Substitutions in a nanobody against PqqD

The target was the pyrroloquinoline quinone biosynthesis peptide chaperone PqqD from Actinomycetes.

Target sequence: MDSTDRPRLARHVRMTFCRTRQRHILQRPETVVVLNGSGADILALCDGRHTVAEIVAELGARYGTVPGDEVRRFLTRLVARRCVELTHG

Starting nanobody, numbered sequentially along the chain: EVQLAESGGGLVEPGGSLRLSCAASGRYFSFYDYGWGRQAPGKQRELVATITSKGITNYVDSVKGRFTISRDNAKNTVYLQMNSLKPEDTAVYYCNADLDFLPDDSRSSWGQGTQVTVSS

Here is the predicted structure of the unmutated complex.
Amino acid sequence: MDSTDRPRLARHVRMTFCRTRQRHILQRPETVVVLNGSGADILALCDGRHTVAEIVAELGARYGTVPGDEVRRFLTRLVARRCVELTHG
Amino acid sequence: EVQLAESGGGLVEPGGSLRLSCAASGRYFSFYDYGWGRQAPGKQRELVATITSKGITNYVDSVKGRFTISRDNAKNTVYLQMNSLKPEDTAVYYCNADLDFLPDDSRSSWGQGTQVTVSS
């Protein structure tokens, strides 16, 4: 995953808060993906307009230090699950 | 990696209170979820309270209303306020950090533990 990629949630995926699980989830037609930690905050910036570099910078403005490798790992795993799509920037 | 150091355990009478602290070393404290587990003699470790990076808390029924988990991101510290303690709360209490944004990737870390004993 390159720092210039522009991630977004896939068209059939929605992020919502699940009261039963007390966690944010990604809802797909047949499955649910549960999110921990700042995963929901990362995905809230995934609008297809921000690059990965811009997402990391925005999180840095909010949190001071950002685990950029873990952010990329997380997004790469969600691309593999077809929950996130990339557009070339 | 995260290193976790618990403190605040001790001997207390039934009905008493204790406040446990967990100092987390390492970077990125505010990005992760934390929790407290406990292990009583002869029992499996159980997670009793959790707090997400956004401050959302969850408790097992046996401690709900009596225990309060909190976090201070400025101090890289997680707390467990334990009120109305009962003998069945006697256990080693462990701080827990969940280092992954996806739970099925389970990269968690546990501290060394602090003993809590509730006895008359």

All structures and changes in binding were computed, and none was checked by experiment.

1. The starting nanobody was the first template, the design to beat. I56M and T57N changed CDR2, where I56 grazed target Q22 and T57 had no stable contact. The variant showed parity with the template in predicted affinity and was not kept. M56 only brushed target F17 and N57 remained free, suggesting that both positions were peripheral.

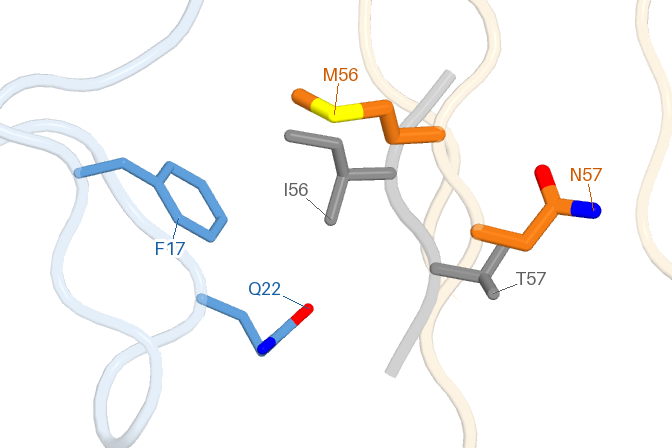
I56M and T57N with target F17 and Q22, showing old side chains in gray, new ones in orange and target residues in blue. Each close-up shows one of several predicted models, with close polar atoms joined by dashes; the text counts only contacts that most of the models share.

2. F31N replaced a CDR1 ring lying against target S38, Y63, V66 and P67, while K54N removed a CDR2 salt bridge to target D41. In predicted binding, the template held a large advantage. The variant could not be placed reliably on the target, perhaps because asparagine supplied neither the nonpolar surface nor the positive charge.

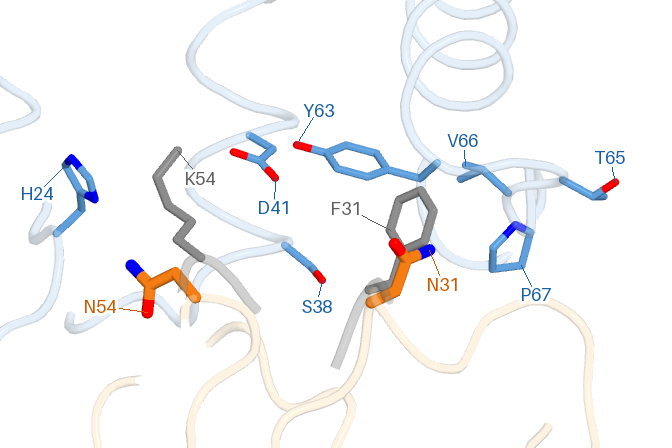
F31N and K54N with target S38, D41, Y63, V66 and P67.

3. Y28N altered a CDR1 contact with target T65, V66 and P67. In CDR3, F101I replaced a ring spanning target G37 to G39, I42, E70 and F74, and P103V a proline against target V34 and N36. The variant was expected to fall short of the template in binding. V103 gained a backbone hydrogen bond to target V34, but I101 covered less surface and N28 made only glancing contact. The lost packing may have outweighed the gain.

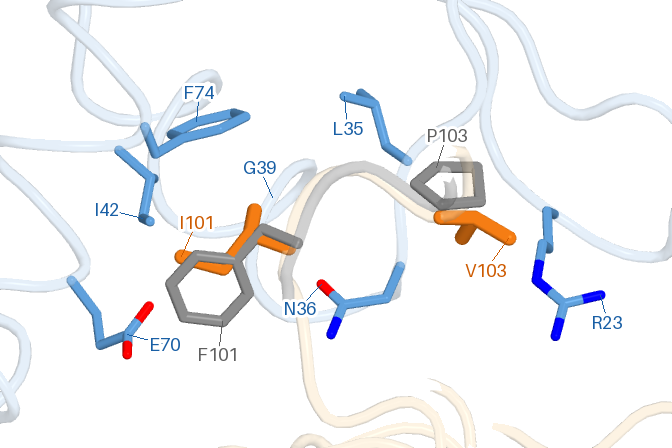
F101I and P103V with target R23, L35, N36, I42, E70 and F74.

4. Y32R replaced a CDR1 tyrosine that skimmed target P67 and E70, and T52D a CDR2 residue without lasting contacts. The pair seemed to enhance predicted affinity, and this variant became the template. R32 formed a salt bridge with target E70, taking over from binder R107, while D52 stayed unengaged. A better-placed positive charge was a plausible cause, although neither substitution was tried alone.

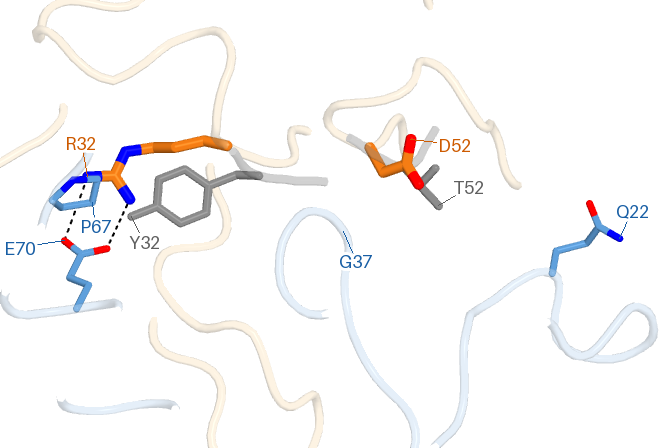
Y32R and T52D with target Q22, G37, P67 and E70.

5. S30W replaced a CDR1 serine hydrogen-bonded to the backbone of target Y63. F101Y added a hydroxyl to the CDR3 ring, whose own backbone paired with target N36. Probably, these left the binder holding the target far less tightly in the model. W30 packed against target Y63, V66 and P67, but Y101, now bonded to target E70, lost the backbone pairing and its contact with target I42. The hydroxyl may have drawn the ring out of position.

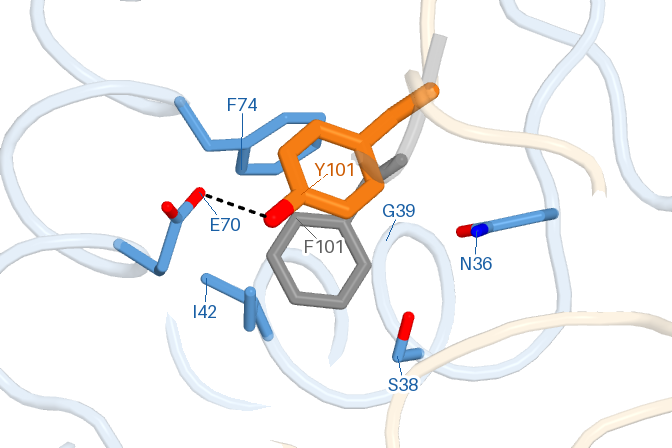
F101Y with target N36, S38, G39, I42, E70 and F74.

6. F101P, D104E and S106R changed the same CDR3 ring, an aspartate paired with target R81, and a serine grazing target N36. Predicted affinity stayed level with the template, which was retained. P101 packed only against target F74, E104 kept the salt bridge, and R106 found no partner. A large ring at 101 thus appeared dispensable, perhaps because proline stiffened the loop.

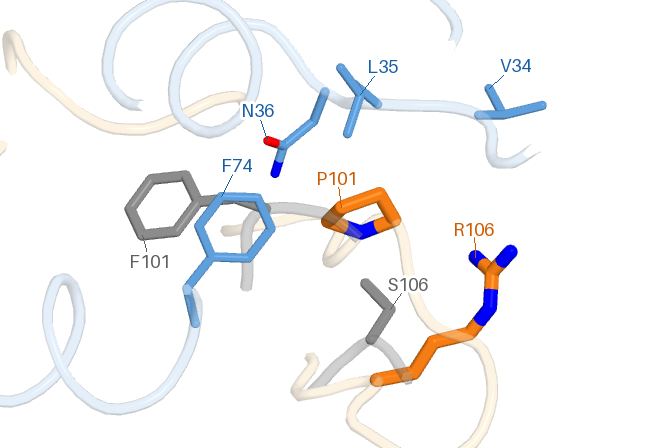
F101P and S106R with target V34, L35, N36 and F74, the old binder overlaid on the new pose.

7. S30G joined F101P and D104E, changing residues that touched target Y63, the patch around target F74, and target R81, respectively. The computed advantage went to the template. P101 kept the backbone bond to target N36 and E104 its salt bridge, but G30 lost the hydrogen bond to target Y63. Comparison with variant 6 implicated either a more flexible CDR1 or the absence of S106R.

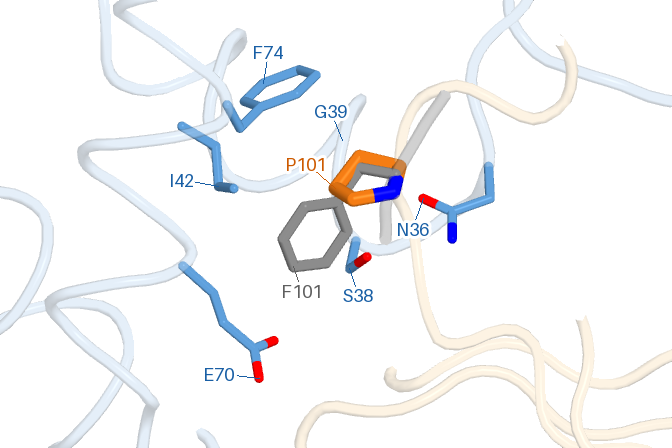
F101P with target N36, S38, G39, I42, E70 and F74.

8. S30F replaced the serine bonded to target Y63. In CDR3, D100T changed a residue brushing target N36, and R107M removed a positive charge near target R73. The variant was expected to bind less well than the template. F30 exchanged the hydrogen bond for packing, T100 made little contact and M107 had no steady partner. Any relief of repulsion apparently failed to offset the other changes.

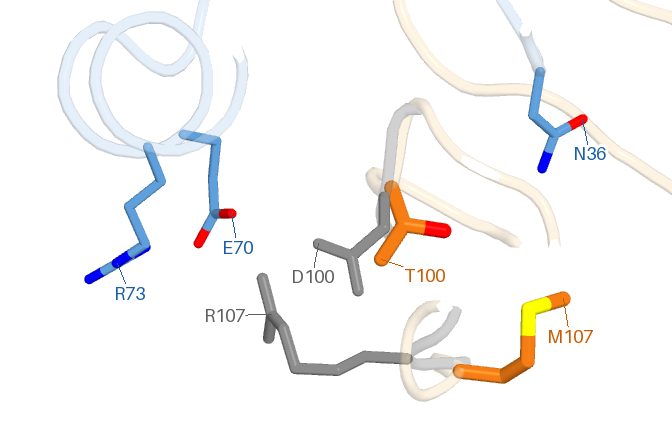
D100T and R107M with target N36, E70 and R73.

9. F31M replaced the ring nestled among target S38, I42, L59, Y63, V66 and P67. S53Y changed a CDR2 serine bonded to target S38, and L102P a CDR3 leucine against target F74 and L78. Together they appeared to diminish computed affinity. The binder shifted, and although Y53 bonded to target D41, M31 and P102 packed less than their predecessors. Poorer filling of both nonpolar patches was a likely reason.

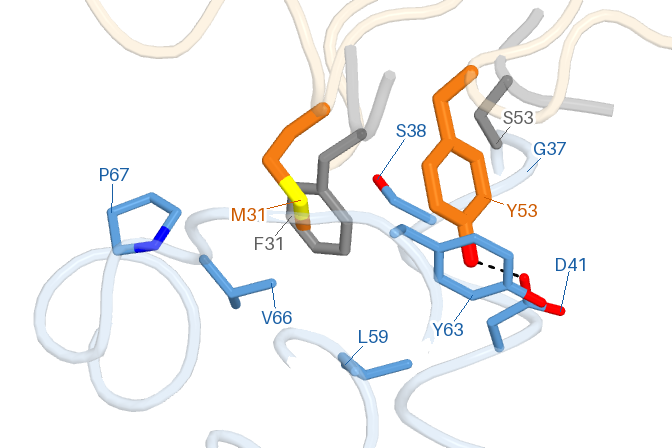
F31M and S53Y with target S38, D41, L59, Y63, V66 and P67.

10. R27K changed a CDR1 residue with a backbone hydrogen bond to target T65, and L102Y the leucine against target F74 and L78. The modelled binder probably held on about as tightly, and the template stayed. K27 lost the bond, while Y102 kept leucine's contacts and added target L35. These small changes may have cancelled.

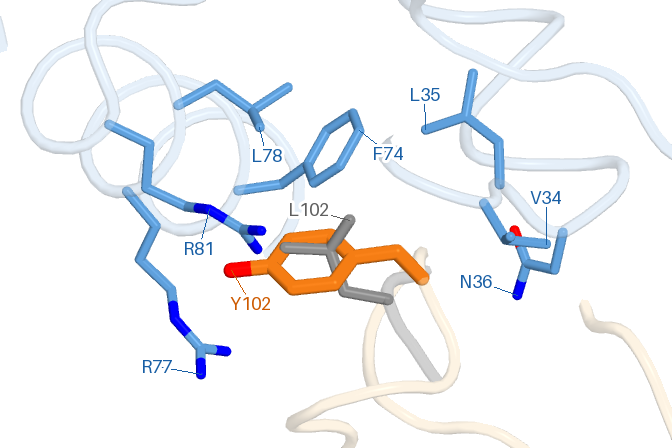
L102Y with target L35, F74, R77, L78 and R81.

11. F101P, P103A and D105E changed the CDR3 ring near target F74, the proline against target V34 and N36, and an aspartate paired with target R77. The variant gained predicted affinity and became the template. P101 kept the backbone bond to target N36, A103 added one to target V34, and E105 reached both target R77 and R81. Unlike proline, alanine has a backbone NH to donate, which may have helped. V103 had also bonded there without an overall gain, however, so the credit belonged to the combination.

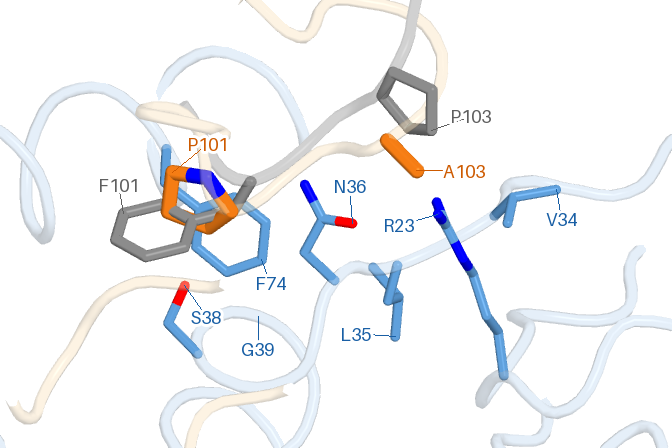
F101P and P103A with target R23, V34, L35, N36 and F74.

12. S30W replaced the serine now resting against target Y63, and K54Y the lysine paired with target D41. Predicted binding strongly favored the template. No dependable pose emerged. Both excess bulk at 30, shared with variant 5, and lost charge at 54, shared with variant 2, could have contributed.

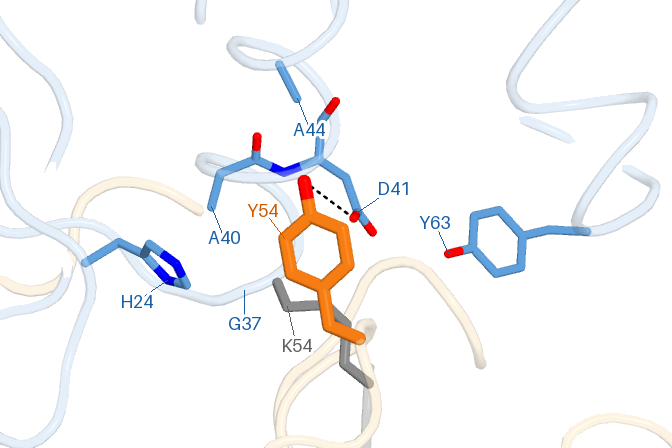
K54Y with target H24, G37, A40, D41 and Y63.

13. S30G, D104N and S106V changed residues that packed against target Y63, paired with target R81 and grazed target N36, respectively. The variant was expected to trail the template in binding. G30 and V106 made only faint contact, and neutral N104 lost the salt bridge. The missing charge was a reasonable suspect, as was glycine at 30.

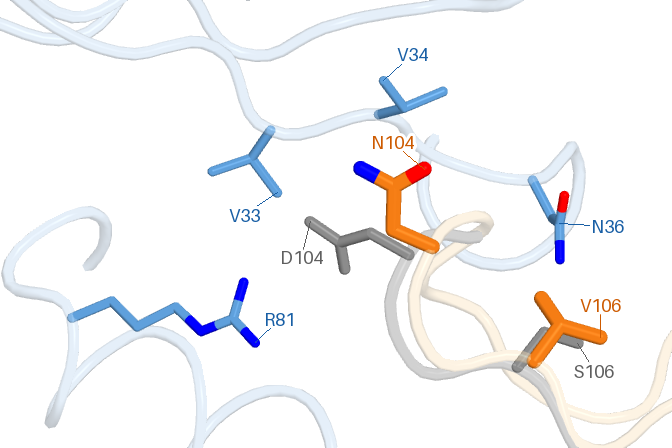
D104N and S106V with target V33, V34, N36 and R81.

14. Y34M changed a CDR1 residue with no stable target contact, and D104E lengthened the acid paired with target R81. They seemed to raise predicted affinity, making this variant the template. E104 kept the salt bridge and M34 stayed off the target, but neighboring binder D33 gained hydrogen bonds to target S38. Since D104E had appeared earlier without a gain, M34 may have acted indirectly by reshaping CDR1, though it was never tested alone.

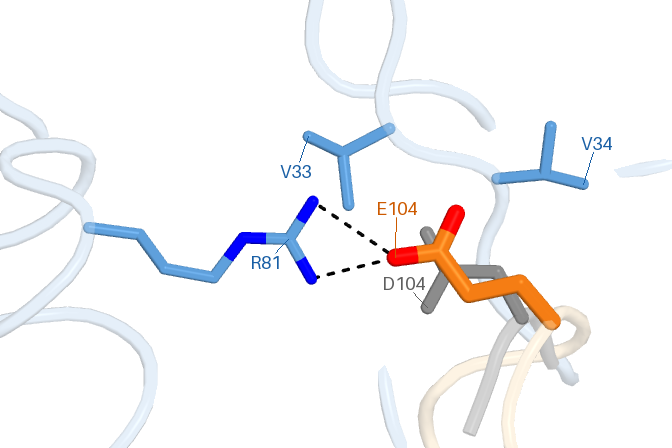
D104E with target V33, V34 and R81.

15. N58F replaced an asparagine on the CDR2 side that hydrogen-bonded to target R21 and R23, and L102Y the leucine against target F74. The binder probably gripped far less tightly, according to the prediction. Y102 packed broadly, but F58 merely lay against target Q22, and binder D33 lost its bond to the target S38 side chain. Because L102Y had been tolerated on an earlier template, the lost polar contacts at 58 were the likelier cause.

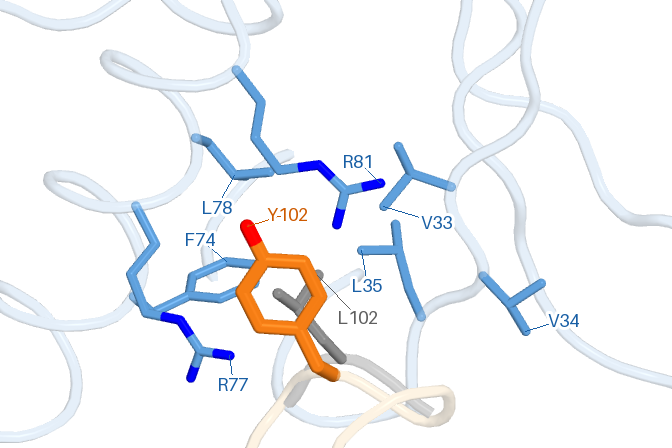
L102Y with target V33, F74, R77, L78 and R81.

16. Y28L replaced the ring across target T65, V66 and P67, and R107K an arginine close to the like-charged target R77. The variant suffered a large loss of predicted affinity relative to the template. L28 no longer reached target T65, K107 had no steady partner, and binder D33 lost its bonds to target S38. The tyrosine may have helped seat the whole of CDR1.

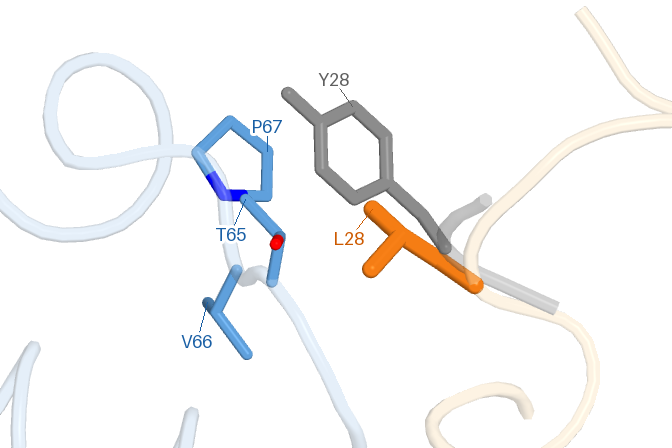
Y28L with target T65, V66 and P67.

17. F31W enlarged the ring against target I42, Y63 and V66, and R32K replaced the arginine paired with target E70. The template came out ahead in computed binding. W31 added contact with target L59, but K32 formed no salt bridge and binder D33 again lost its bonds to target S38. Lysine may have lacked arginine's reach, or tryptophan may have displaced the loop.

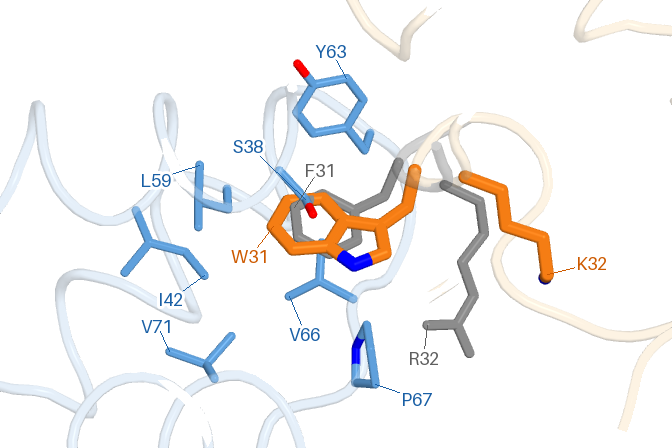
F31W and R32K with target S38, I42, L59, Y63, V66 and P67.

18. Y28R and F31L replaced the CDR1 rings that shared target V66 and P67. The variant was expected to fall far short of the template in binding. Neither new residue held a contact, the pose moved, and binder R32 parted from target E70. This suggested that the rings anchored the loop's polar contacts too.

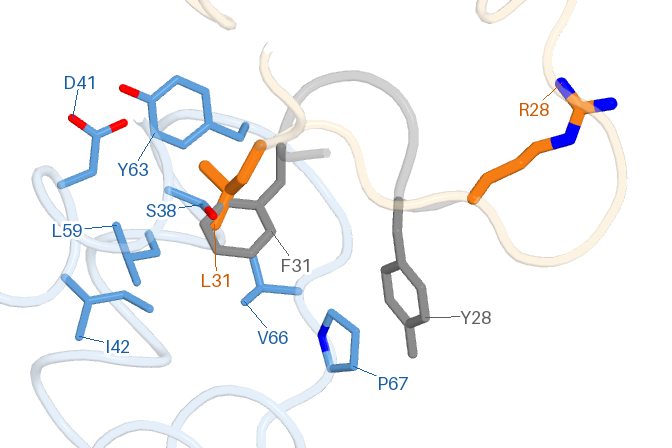
F31L and Y28R with target S38, I42, Y63, V66 and P67.

19. S30G changed the serine now skimming target Y63, K54R the partner of target D41, and D100G an aspartate now paired with target R77. They appeared to lower predicted affinity. R54 touched target D41 without a salt bridge and bonded to target H24, while G100 kept only its backbone bond to target N36. Lost charge pairing and looser loops probably both mattered.

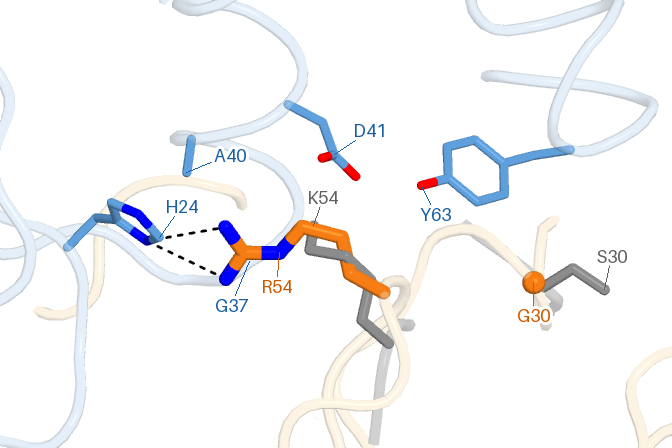
K54R and S30G with target H24, G37, D41 and Y63.

Variant 14 was the best overall, carrying Y32R, Y34M, T52D, F101P, P103A, D104E and D105E. It had a confidently modelled interface and was predicted to bind far better than the starting nanobody.

Final sequence: EVQLAESGGGLVEPGGSLRLSCAASGRYFSFRDMGWGRQAPGKQRELVATIDSKGITNYVDSVKGRFTISRDNAKNTVYLQMNSLKPEDTAVYYCNADLDPLAEESRSSWGQGTQVTVSS

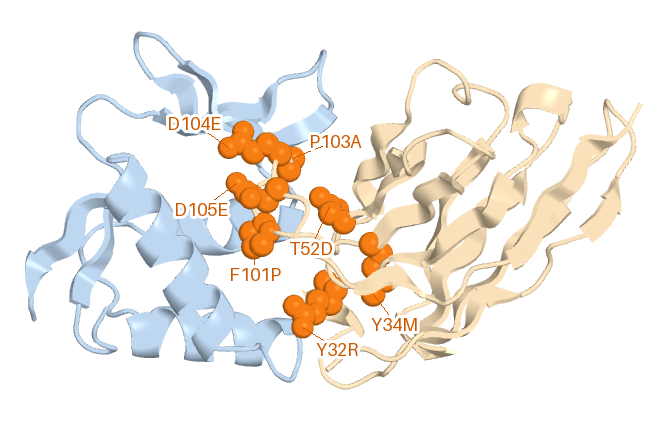
The final complex, with the target in pale blue, the binder in pale orange and side chains differing from the start as orange spheres.

The predictions favored aromatic Y28 and F31 in the binder against the target patch around Y63, V66 and P67, with serine at 30 and D33 hydrogen-bonded to target G37 and S38. They favored opposite charges around this patch and along CDR3: binder R32 for target E70, K54 for target D41, and acids at 100 and 104 for target R77 and R81. Binder N58 supplied polar contacts to target R21 and R23. In CDR3, compact P101 and A103 paired their backbones with target N36 and V34, while L102 gave nonpolar contact with target F74.

The predictions disfavored variants that replaced the rings at 28 or 31, put glycine or a bulky aromatic at 30, placed phenylalanine at 58, or broke those salt bridges, even through lysine and arginine swaps. Because substitutions always came in groups, these preferences were inferences about each position.